The starting design is a nanobody modelled against a DUF4178 domain-containing protein from an unclassified Candidatus Riflebacteria organism. Every structure here is computed, and every verdict on binding is a prediction drawn from a modelled interface rather than a measurement.

The target reads: MPVNLTCPSCGNIINQVTRSPQIVVCSACNSTHILNSGRLEDVGKSAILTEYPSIFELYKSYRHKDWKFTPVGRVRYDYGDGFWDEWYVRSDGGKESWVSVDEGEIAIEALAHKNIQVPPFDEINVGGTLMINRIKMTVIEKNSCTMIGAQGELPFKIVPNDTYNYIDLLGPRRVSFTIEYQGDVIDCYKGVWIDPFDITKA

The starting nanobody reads: QVQLVESGGGLVQPGGRLRLSCAASGFTGIIRAMQWYRQSPGTERELVAAIYSRGGTTDYGDSVKGRFTISRDNAKTTVYLEMNSLKPEDTATYYCSAYNRFELYWGRGTQVTVSS

Predicted structure:
Amino acid sequence: MPVNLTCPSCGNIINQVTRSPQIVVCSACNSTHILNSGRLEDVGKSAILTEYPSIFELYKSYRHKDWKFTPVGRVRYDYGDGFWDEWYVRSDGGKESWVSVDEGEIAIEALAHKNIQVPPFDEINVGGTLMINRIKMTVIEKNSCTMIGAQGELPFKIVPNDTYNYIDLLGPRRVSFTIEYQGDVIDCYKGVWIDPFDITKA
Amino acid sequence: QVQLVESGGGLVQPGGRLRLSCAASGFTGIIRAMQWYRQSPGTERELVAAIYSRGGTTDYGDSVKGRFTISRDNAKTTVYLEMNSLKPEDTATYYCSAYNRFELYWGRGTQVTVSS
Repeated sequence: MPVNLTCPSCGNIINQVTRSPQIVVCSACNSTHILNSGRLEDVGKSAILTEYPSIFELYKSYRHKDWKFTPVGRVRYDYGDGFWDEWYVRSDGGKESWVSVDEGEIAIEALAHKNIQVPPFDEINVGGTLMINRIKMTVIEKNSCTMIGAQGELPFKIVPNDTYNYIDLLGPRRVSFTIEYQGDVIDCYKGVWIDPFDITKA
Repeated sequence: QVQLVESGGGLVQPGGRLRLSCAASGFTGIIRAMQWYRQSPGTERELVAAIYSRGGTTDYGDSVKGRFTISRDNAKTTVYLEMNSLKPEDTATYYCSAYNRFELYWGRGTQVTVSS
């Protein structure tokens, strides 16, 4: 059952869709809020994303093969000479995951390990190895990104213009993982590349 | 067919310089990184330098920092390695690699020999 919240910046009524988002972006004024114990606290304004086209729209349903999903949140990350979007999606059964859109490439991303035990970011070298799920993985990229905009509902604390570090890992048989360093939280995601032409409106 | 073709290797005196090139062709999608590795006989392949599509960020092995510079062309399909102040310990086969997020590809390598 949706919970009605009042935007503290503009008074707009916000109908929360996910169970426990940590960030809610007001659709009327684009103020970013942290949801804490049922109360919205303003943390500033995100960059406005409402005029940027995408293959996805918030709160519209899509299908990839037998998997149906609905984007409920969107974050845009800037890396200087481009950007990518991470769409926070809710699927049938209420499961939440991510769909990345980066220069026409689309990946479904799922949490594999919460708070994974790995070396600090500064100690990891490209070309080095890590063991993930008992698989020897090669570090193929080490980088950072800046959040420049958000819409909808998000499951983590982030503030506008915040940055996080990540590493991309590749293993045998096209197994891939991304480890994200977001403050004290280090999460590992498994990625599956998909063909955008296989996505339809549901 | 994905191909990585290295060129520019050769024999050079200590203190000299070389420029390596690696041309990528046959990739579908975005080339996420291009990298240089090297290997001497009896050793493991080690990273020399990397350049990423996101932000043009670069990374270097400790033994080459300050002496080597990686760069790429505007089309992001050719990577270069400028090697300055070359030392005998830089003697190795230099390999180009590239990936599109889920696939890693290797070139055949080019020999660099630093000898008086």

Numbering runs straight along each chain, with no antibody scheme. The nanobody's CDR1 lies against the target's acidic D102, E103 and E105. CDR2 reaches target Y79, W84 and Y166, while CDR3 meets I140 and W193. Each mutant is compared with the parent, meaning the best design so far, and every edit is to the nanobody.

In CDR3, Y99 rests on the target's I140 and hydrogen-bonds to E141. Would Y99K be a predicted upgrade for binding? No, a steep downgrade. The mutant cannot be placed reliably on the target. Lysine might suit a glutamate, but it probably makes a poor substitute for a broad ring against isoleucine.

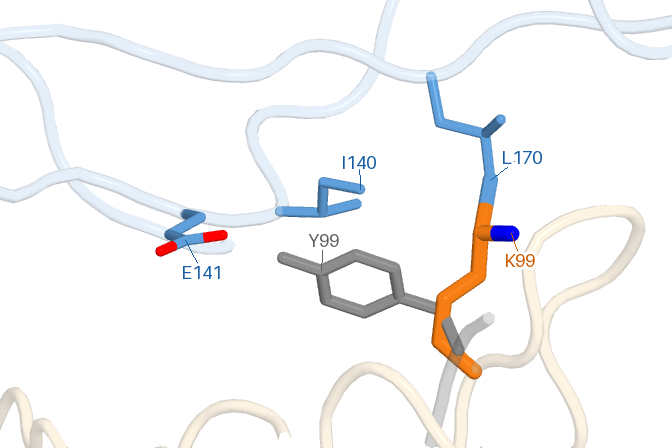
Y99K beside target I140, E141 and L170, with the old side chain gray, the new one orange and target residues blue. Here and below, any dashes link polar atoms that lie close in one sampled model; the text goes by what most predictions agree on, which may be fewer bonds.

Y52, in CDR2, lies against target E141. Is Y52H predicted to raise affinity, reduce it or leave it alone? It reduces it, and the model finds no dependable binding position. Histidine's smaller, more polar ring may cover this spot less well.

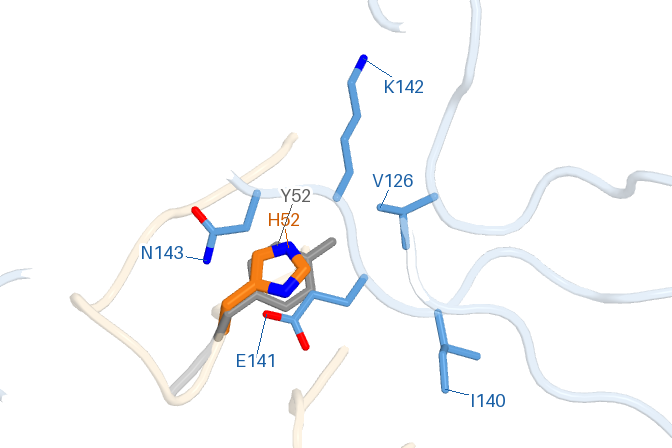
Y52H laid onto the parent's pose, near target V126, E141 and N143.

The backbone of CDR2's G55 hydrogen-bonds to target D81. Is G55T predicted to improve on the parent? No, it is a step backward, with an uncertain placement. Glycine allows bends that a branched residue resists, and this loop may need one.

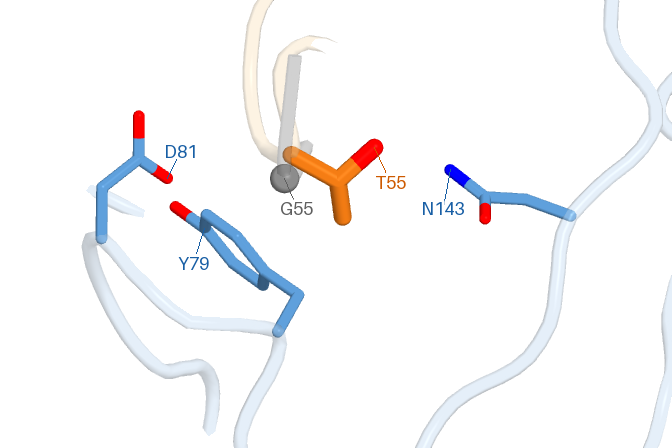
G55T laid onto the parent's pose, near target Y79, D81 and N143.

Further along CDR2, T57 hydrogen-bonds to target N143. Could T57F give a tighter modelled hold? No, a looser one, and no convincing arrangement emerges. Phenylalanine adds bulk and removes the hydroxyl, a likely mismatch for an asparagine partner.

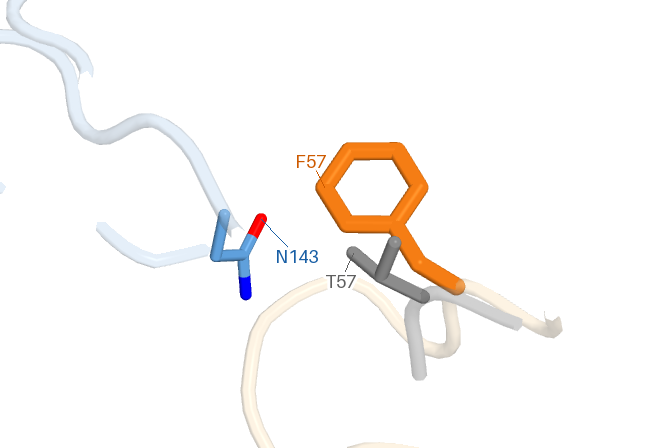
T57F next to target N143.

D59, also in CDR2, only grazes target V126. Does D59G make the modelled binder stickier? No, much less sticky, and its position becomes unclear. So faint a contact does not explain the drop, though glycine could loosen the nanobody's own strand.

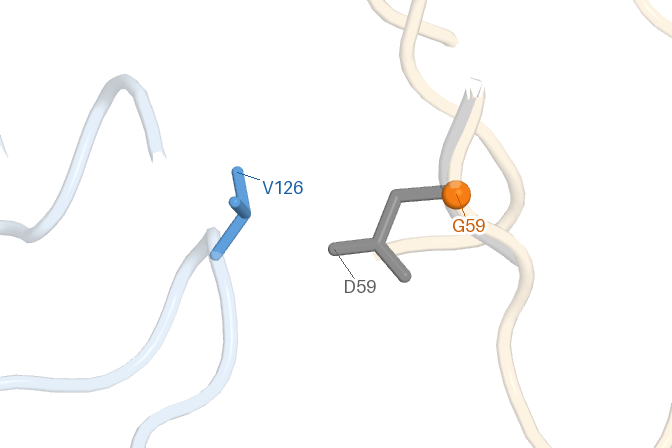
D59G laid onto the parent's pose, near target V126.

CDR2's R54 nestles against target Y79, W84 and Y166, hydrogen-bonds to Y166 and forms a salt bridge with D102. Would you keep R54K or drop it? Drop it, as predicted binding suffers. The model cannot settle on a complex. Lysine retains the charge, so arginine's flat, hydrogen-bonding tip probably matters among these rings.

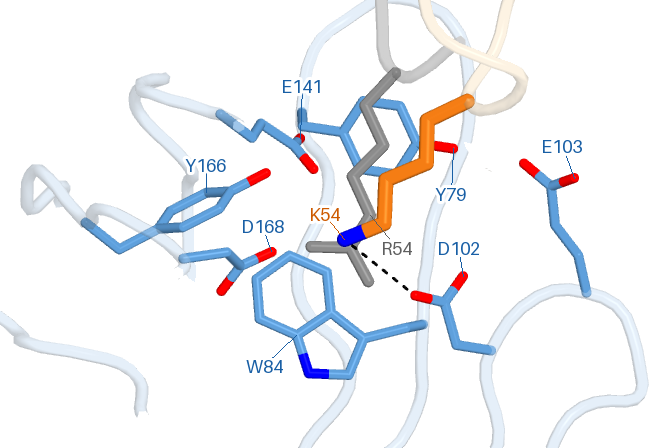
R54K among target Y79, W84, D102 and Y166.

Suppose R54N replaces that same arginine, with its aromatic neighbors and its bridge to target D102. Would that be a predicted upgrade? No, a major downgrade, again without a trustworthy placement. Asparagine gives up reach and charge as well as the arginine tip, which may be why it fares worse than lysine.

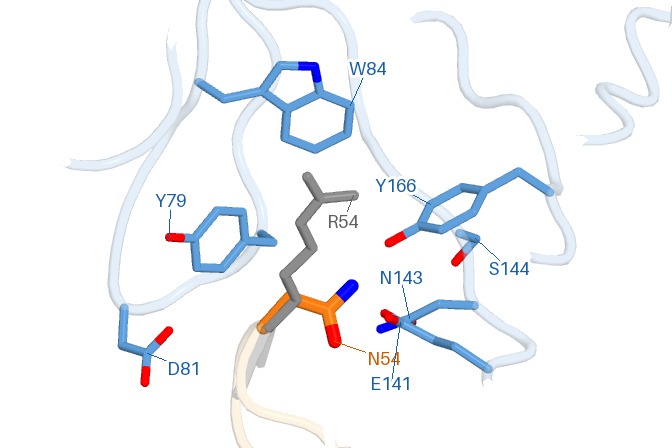
R54N laid onto the parent's pose, near target Y79, W84 and Y166.

Back at G55, whose backbone bonds to target D81, how would you classify the predicted effect of G55I? It is strongly affinity-reducing, and leaves the docking unresolved. Isoleucine branches close to the backbone, as threonine does, so both results suggest a turn with little room or tolerance for that shape.

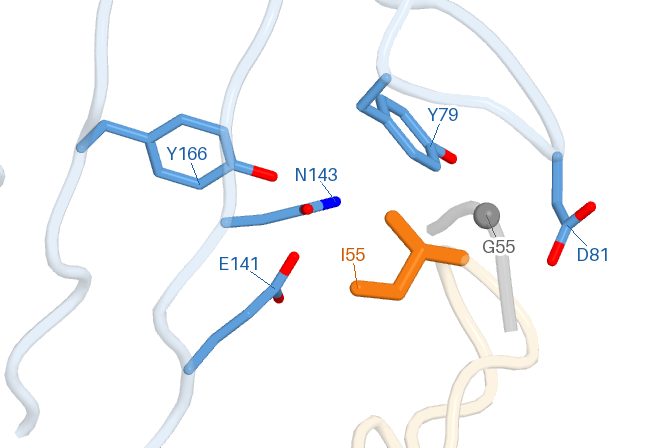
G55I near target Y79, D81 and N143.

In CDR1, I30 leans on target E103 and E105, and its backbone hydrogen-bonds to E105. Is I30K a predicted improvement on the parent? Yes, it is an improvement. K30 keeps the backbone bond and forms salt bridges with target D102 and E103. A positive side chain plausibly suits this acidic patch better than a greasy one. I30K joins the parent.

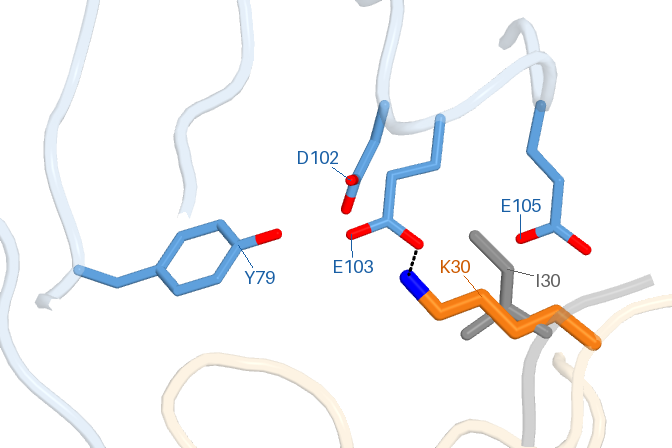
I30K beside target Y79, D102, E103 and E105.

In this parent, CDR3's F102 sits against target R174 and W193. Could F102M tighten the predicted hold? No, the hold loosens. M102 still touches W193 but loses R174, while the nanobody's K30 settles against target E103. A flat, rigid ring likely fits this surface better than a flexible chain.

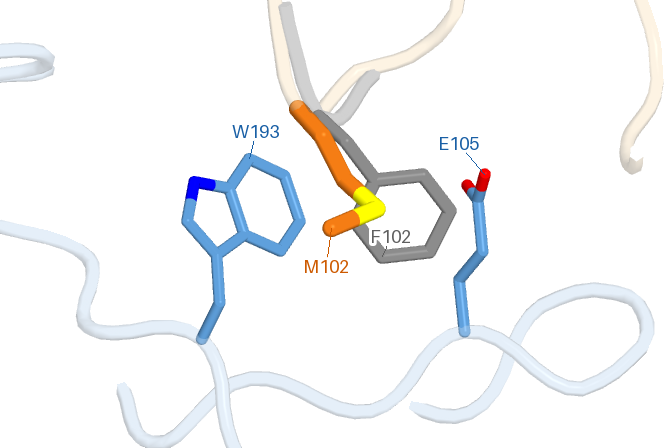
F102M near target E105 and W193, with the old binder laid onto the new pose.

Its neighbor R101 also rests on target W193. Does R101S make the binder stickier in the model? No, less sticky. S101 still touches W193, bonds to it through the backbone and hydrogen-bonds to target E105. Elsewhere, K30 gains packing on target E103, but G55 loses its bond to D81. The new bonds may not repay the loss of a long, positive side chain near an acidic patch.

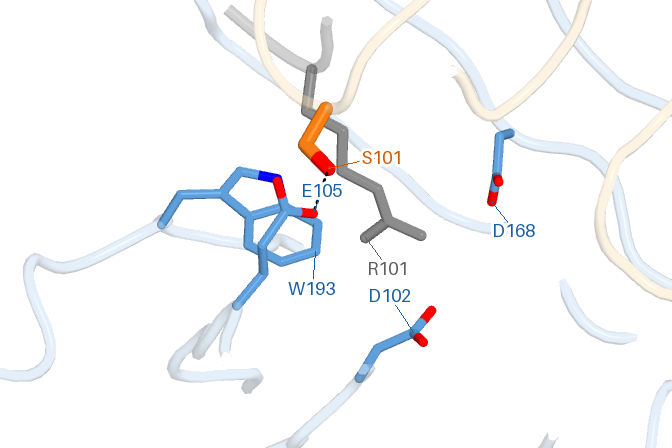
R101S near target D102, E105 and W193.

Y52 still lies against target E141, now with K30 in the parent. Would you keep Y52H here or drop it? Drop it, because predicted binding suffers badly. No reliable complex appears, so the lysine in CDR1 does not seem to make up for the smaller ring.

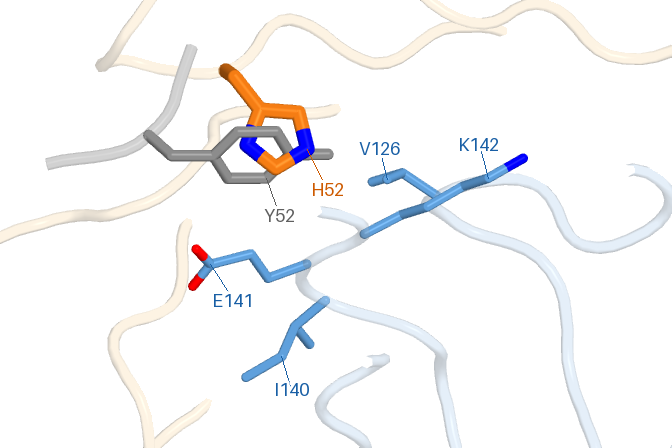
Y52H near target V126, I140, E141 and K142.

Y99 now spans target I140 and L170. Suppose it is swapped out with Y99V: is that a predicted upgrade? No, a large downgrade, with no secure placement. Valine is hydrophobic but short. Taken with the lysine result, this suggests that the patch favors a large ring.

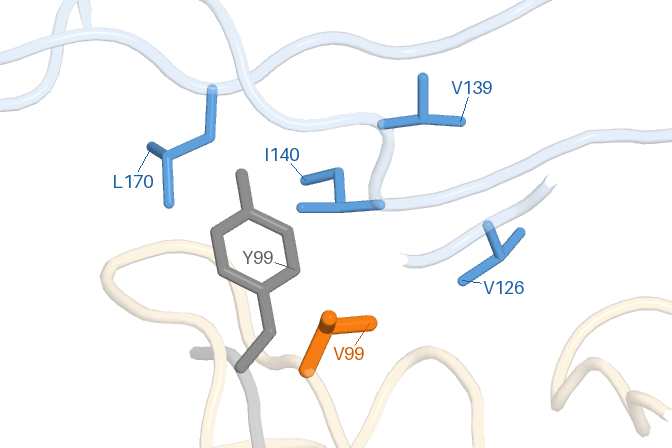
Y99V near target V126, I140 and L170.

N100, in CDR3, has no consistent contact with the target. Is N100Q predicted to enhance affinity, reduce it or be neutral? It enhances it greatly. Q100 has no lasting contact either, but the interface shifts around it. K30 gains a hydrogen bond to target Y79 and packs against D102 and E103. The nanobody's R32 gives up its salt bridges to target D102 and E105, and its Y37 leaves target G127.

These contacts do not clearly explain so large a gain. The extra methylene may alter how CDR3 sits, and with it the seating of the whole nanobody. N100Q is carried forward alongside I30K.

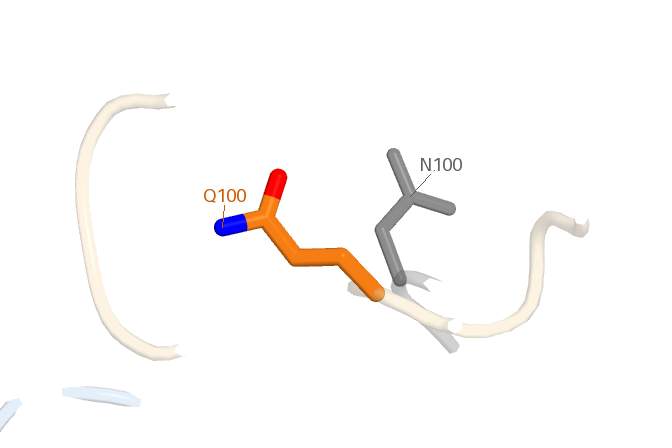
N100Q, with no target residue close enough to be drawn.

With both edits in place, Y52 remains against target E141. Is Y52H predicted to improve on this parent? No, it is a step backward. H52 touches target V126 and E141, and R32 regains its bridge to E105. However, T57 loses its bond to target N143, and K30 no longer packs on D102. Tyrosine comes out ahead in each background, perhaps because it helps position the surrounding loop.

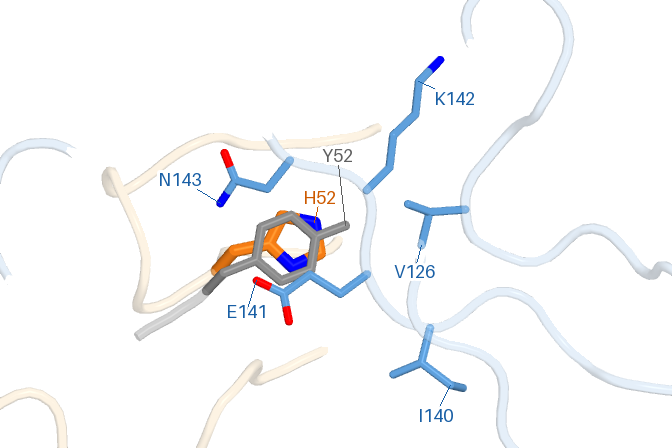
Y52H near target V126, E141 and N143.

D59 now rests against target V126. Could D59L give a tighter predicted hold? No, the hold stays similar, so the parent keeps its aspartate. L59 touches the same valine. Glycine fared badly on an earlier parent, so having a side chain here may matter more than its charge.

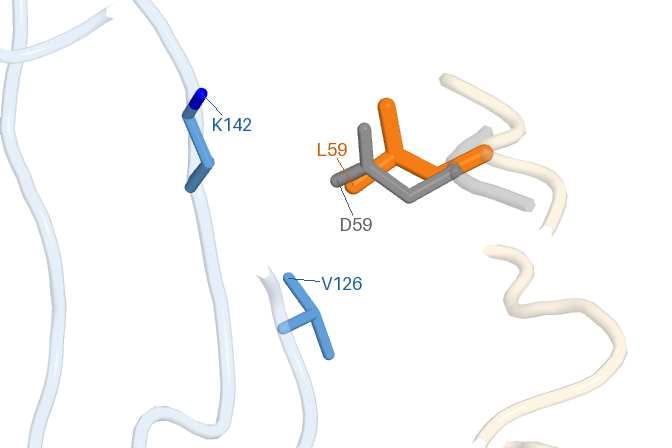
D59L near target V126 and K142.

R101 now lies against target E105 and W193 and forms a salt bridge with E105. Does R101W make the modelled binder stickier? No, less sticky. W101 touches both residues and adds a backbone bond to target R174, but cannot form the bridge. R32 pairs with target E105 and F102 reaches R174, while the nanobody's K30 and E103 lose packing on target D102 and R174, respectively. Extra aromatic surface apparently does not replace the charge.

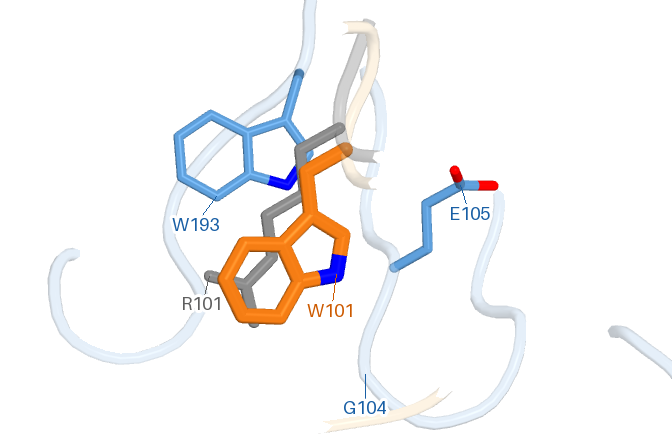
R101W near target G104, E105 and W193.

R101L changes that same arginine, which touches target W193 and pairs with E105. Would you keep it or drop it? Drop it, since predicted binding suffers. L101 touches both residues and bonds to target R174 through its backbone. R32 again pairs with E105, F102 reaches target E105 and R174, and K30 loses its packing on D102. Serine, tryptophan and leucine differ widely but are all uncharged, which points to the positive charge as the likely asset.

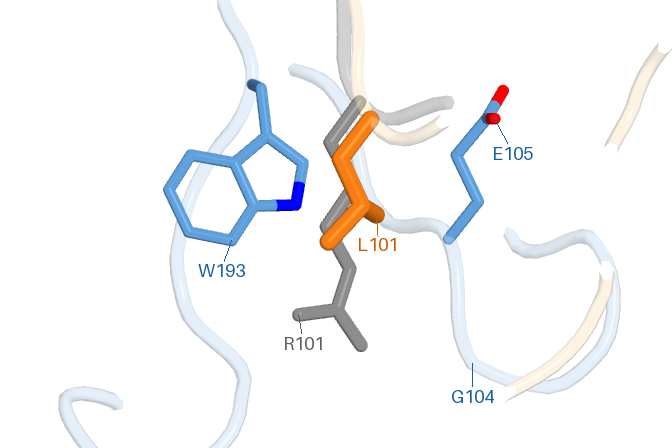
R101L near target G104, E105 and W193.

The best design overall is I30K/N100Q, with a confidently modelled interface and far better predicted binding than the start. Its sequence is: QVQLVESGGGLVQPGGRLRLSCAASGFTGKIRAMQWYRQSPGTERELVAAIYSRGGTTDYGDSVKGRFTISRDNAKTTVYLEMNSLKPEDTATYYCSAYQRFELYWGRGTQVTVSS

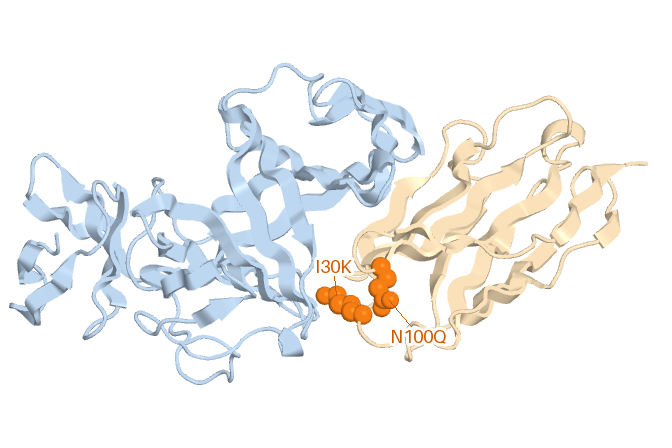
The whole final complex, with the target pale blue, the nanobody pale orange and the I30K/N100Q side chains as orange spheres.

For this target, the predictions favor positive side chains facing its acidic residues. The nanobody's K30 pairs with target D102 and E103, R101 with E105, and R54 with D102, where arginine also suits the rings of Y79 and W84. In the final model, R32 also pairs with target E141 and D168, and framework R72 and K76 with D81, though no edit tests these.

They also favor large aromatic rings: Y99 over target I140 and L170, Y52 against E141, and F102 in the patch formed by A107, S176, G191, V192 and W193. CDR2 does best with glycine at 55 and the small, polar T57 facing target N143. Position 59 accepts aspartate or leucine, and position 100 prefers glutamine to asparagine despite having no steady target contact.

The changes predicted to cost binding are replacing those rings with smaller or flexible side chains, giving up R54 or R101, branching at 55, phenylalanine at 57 and glycine at 59.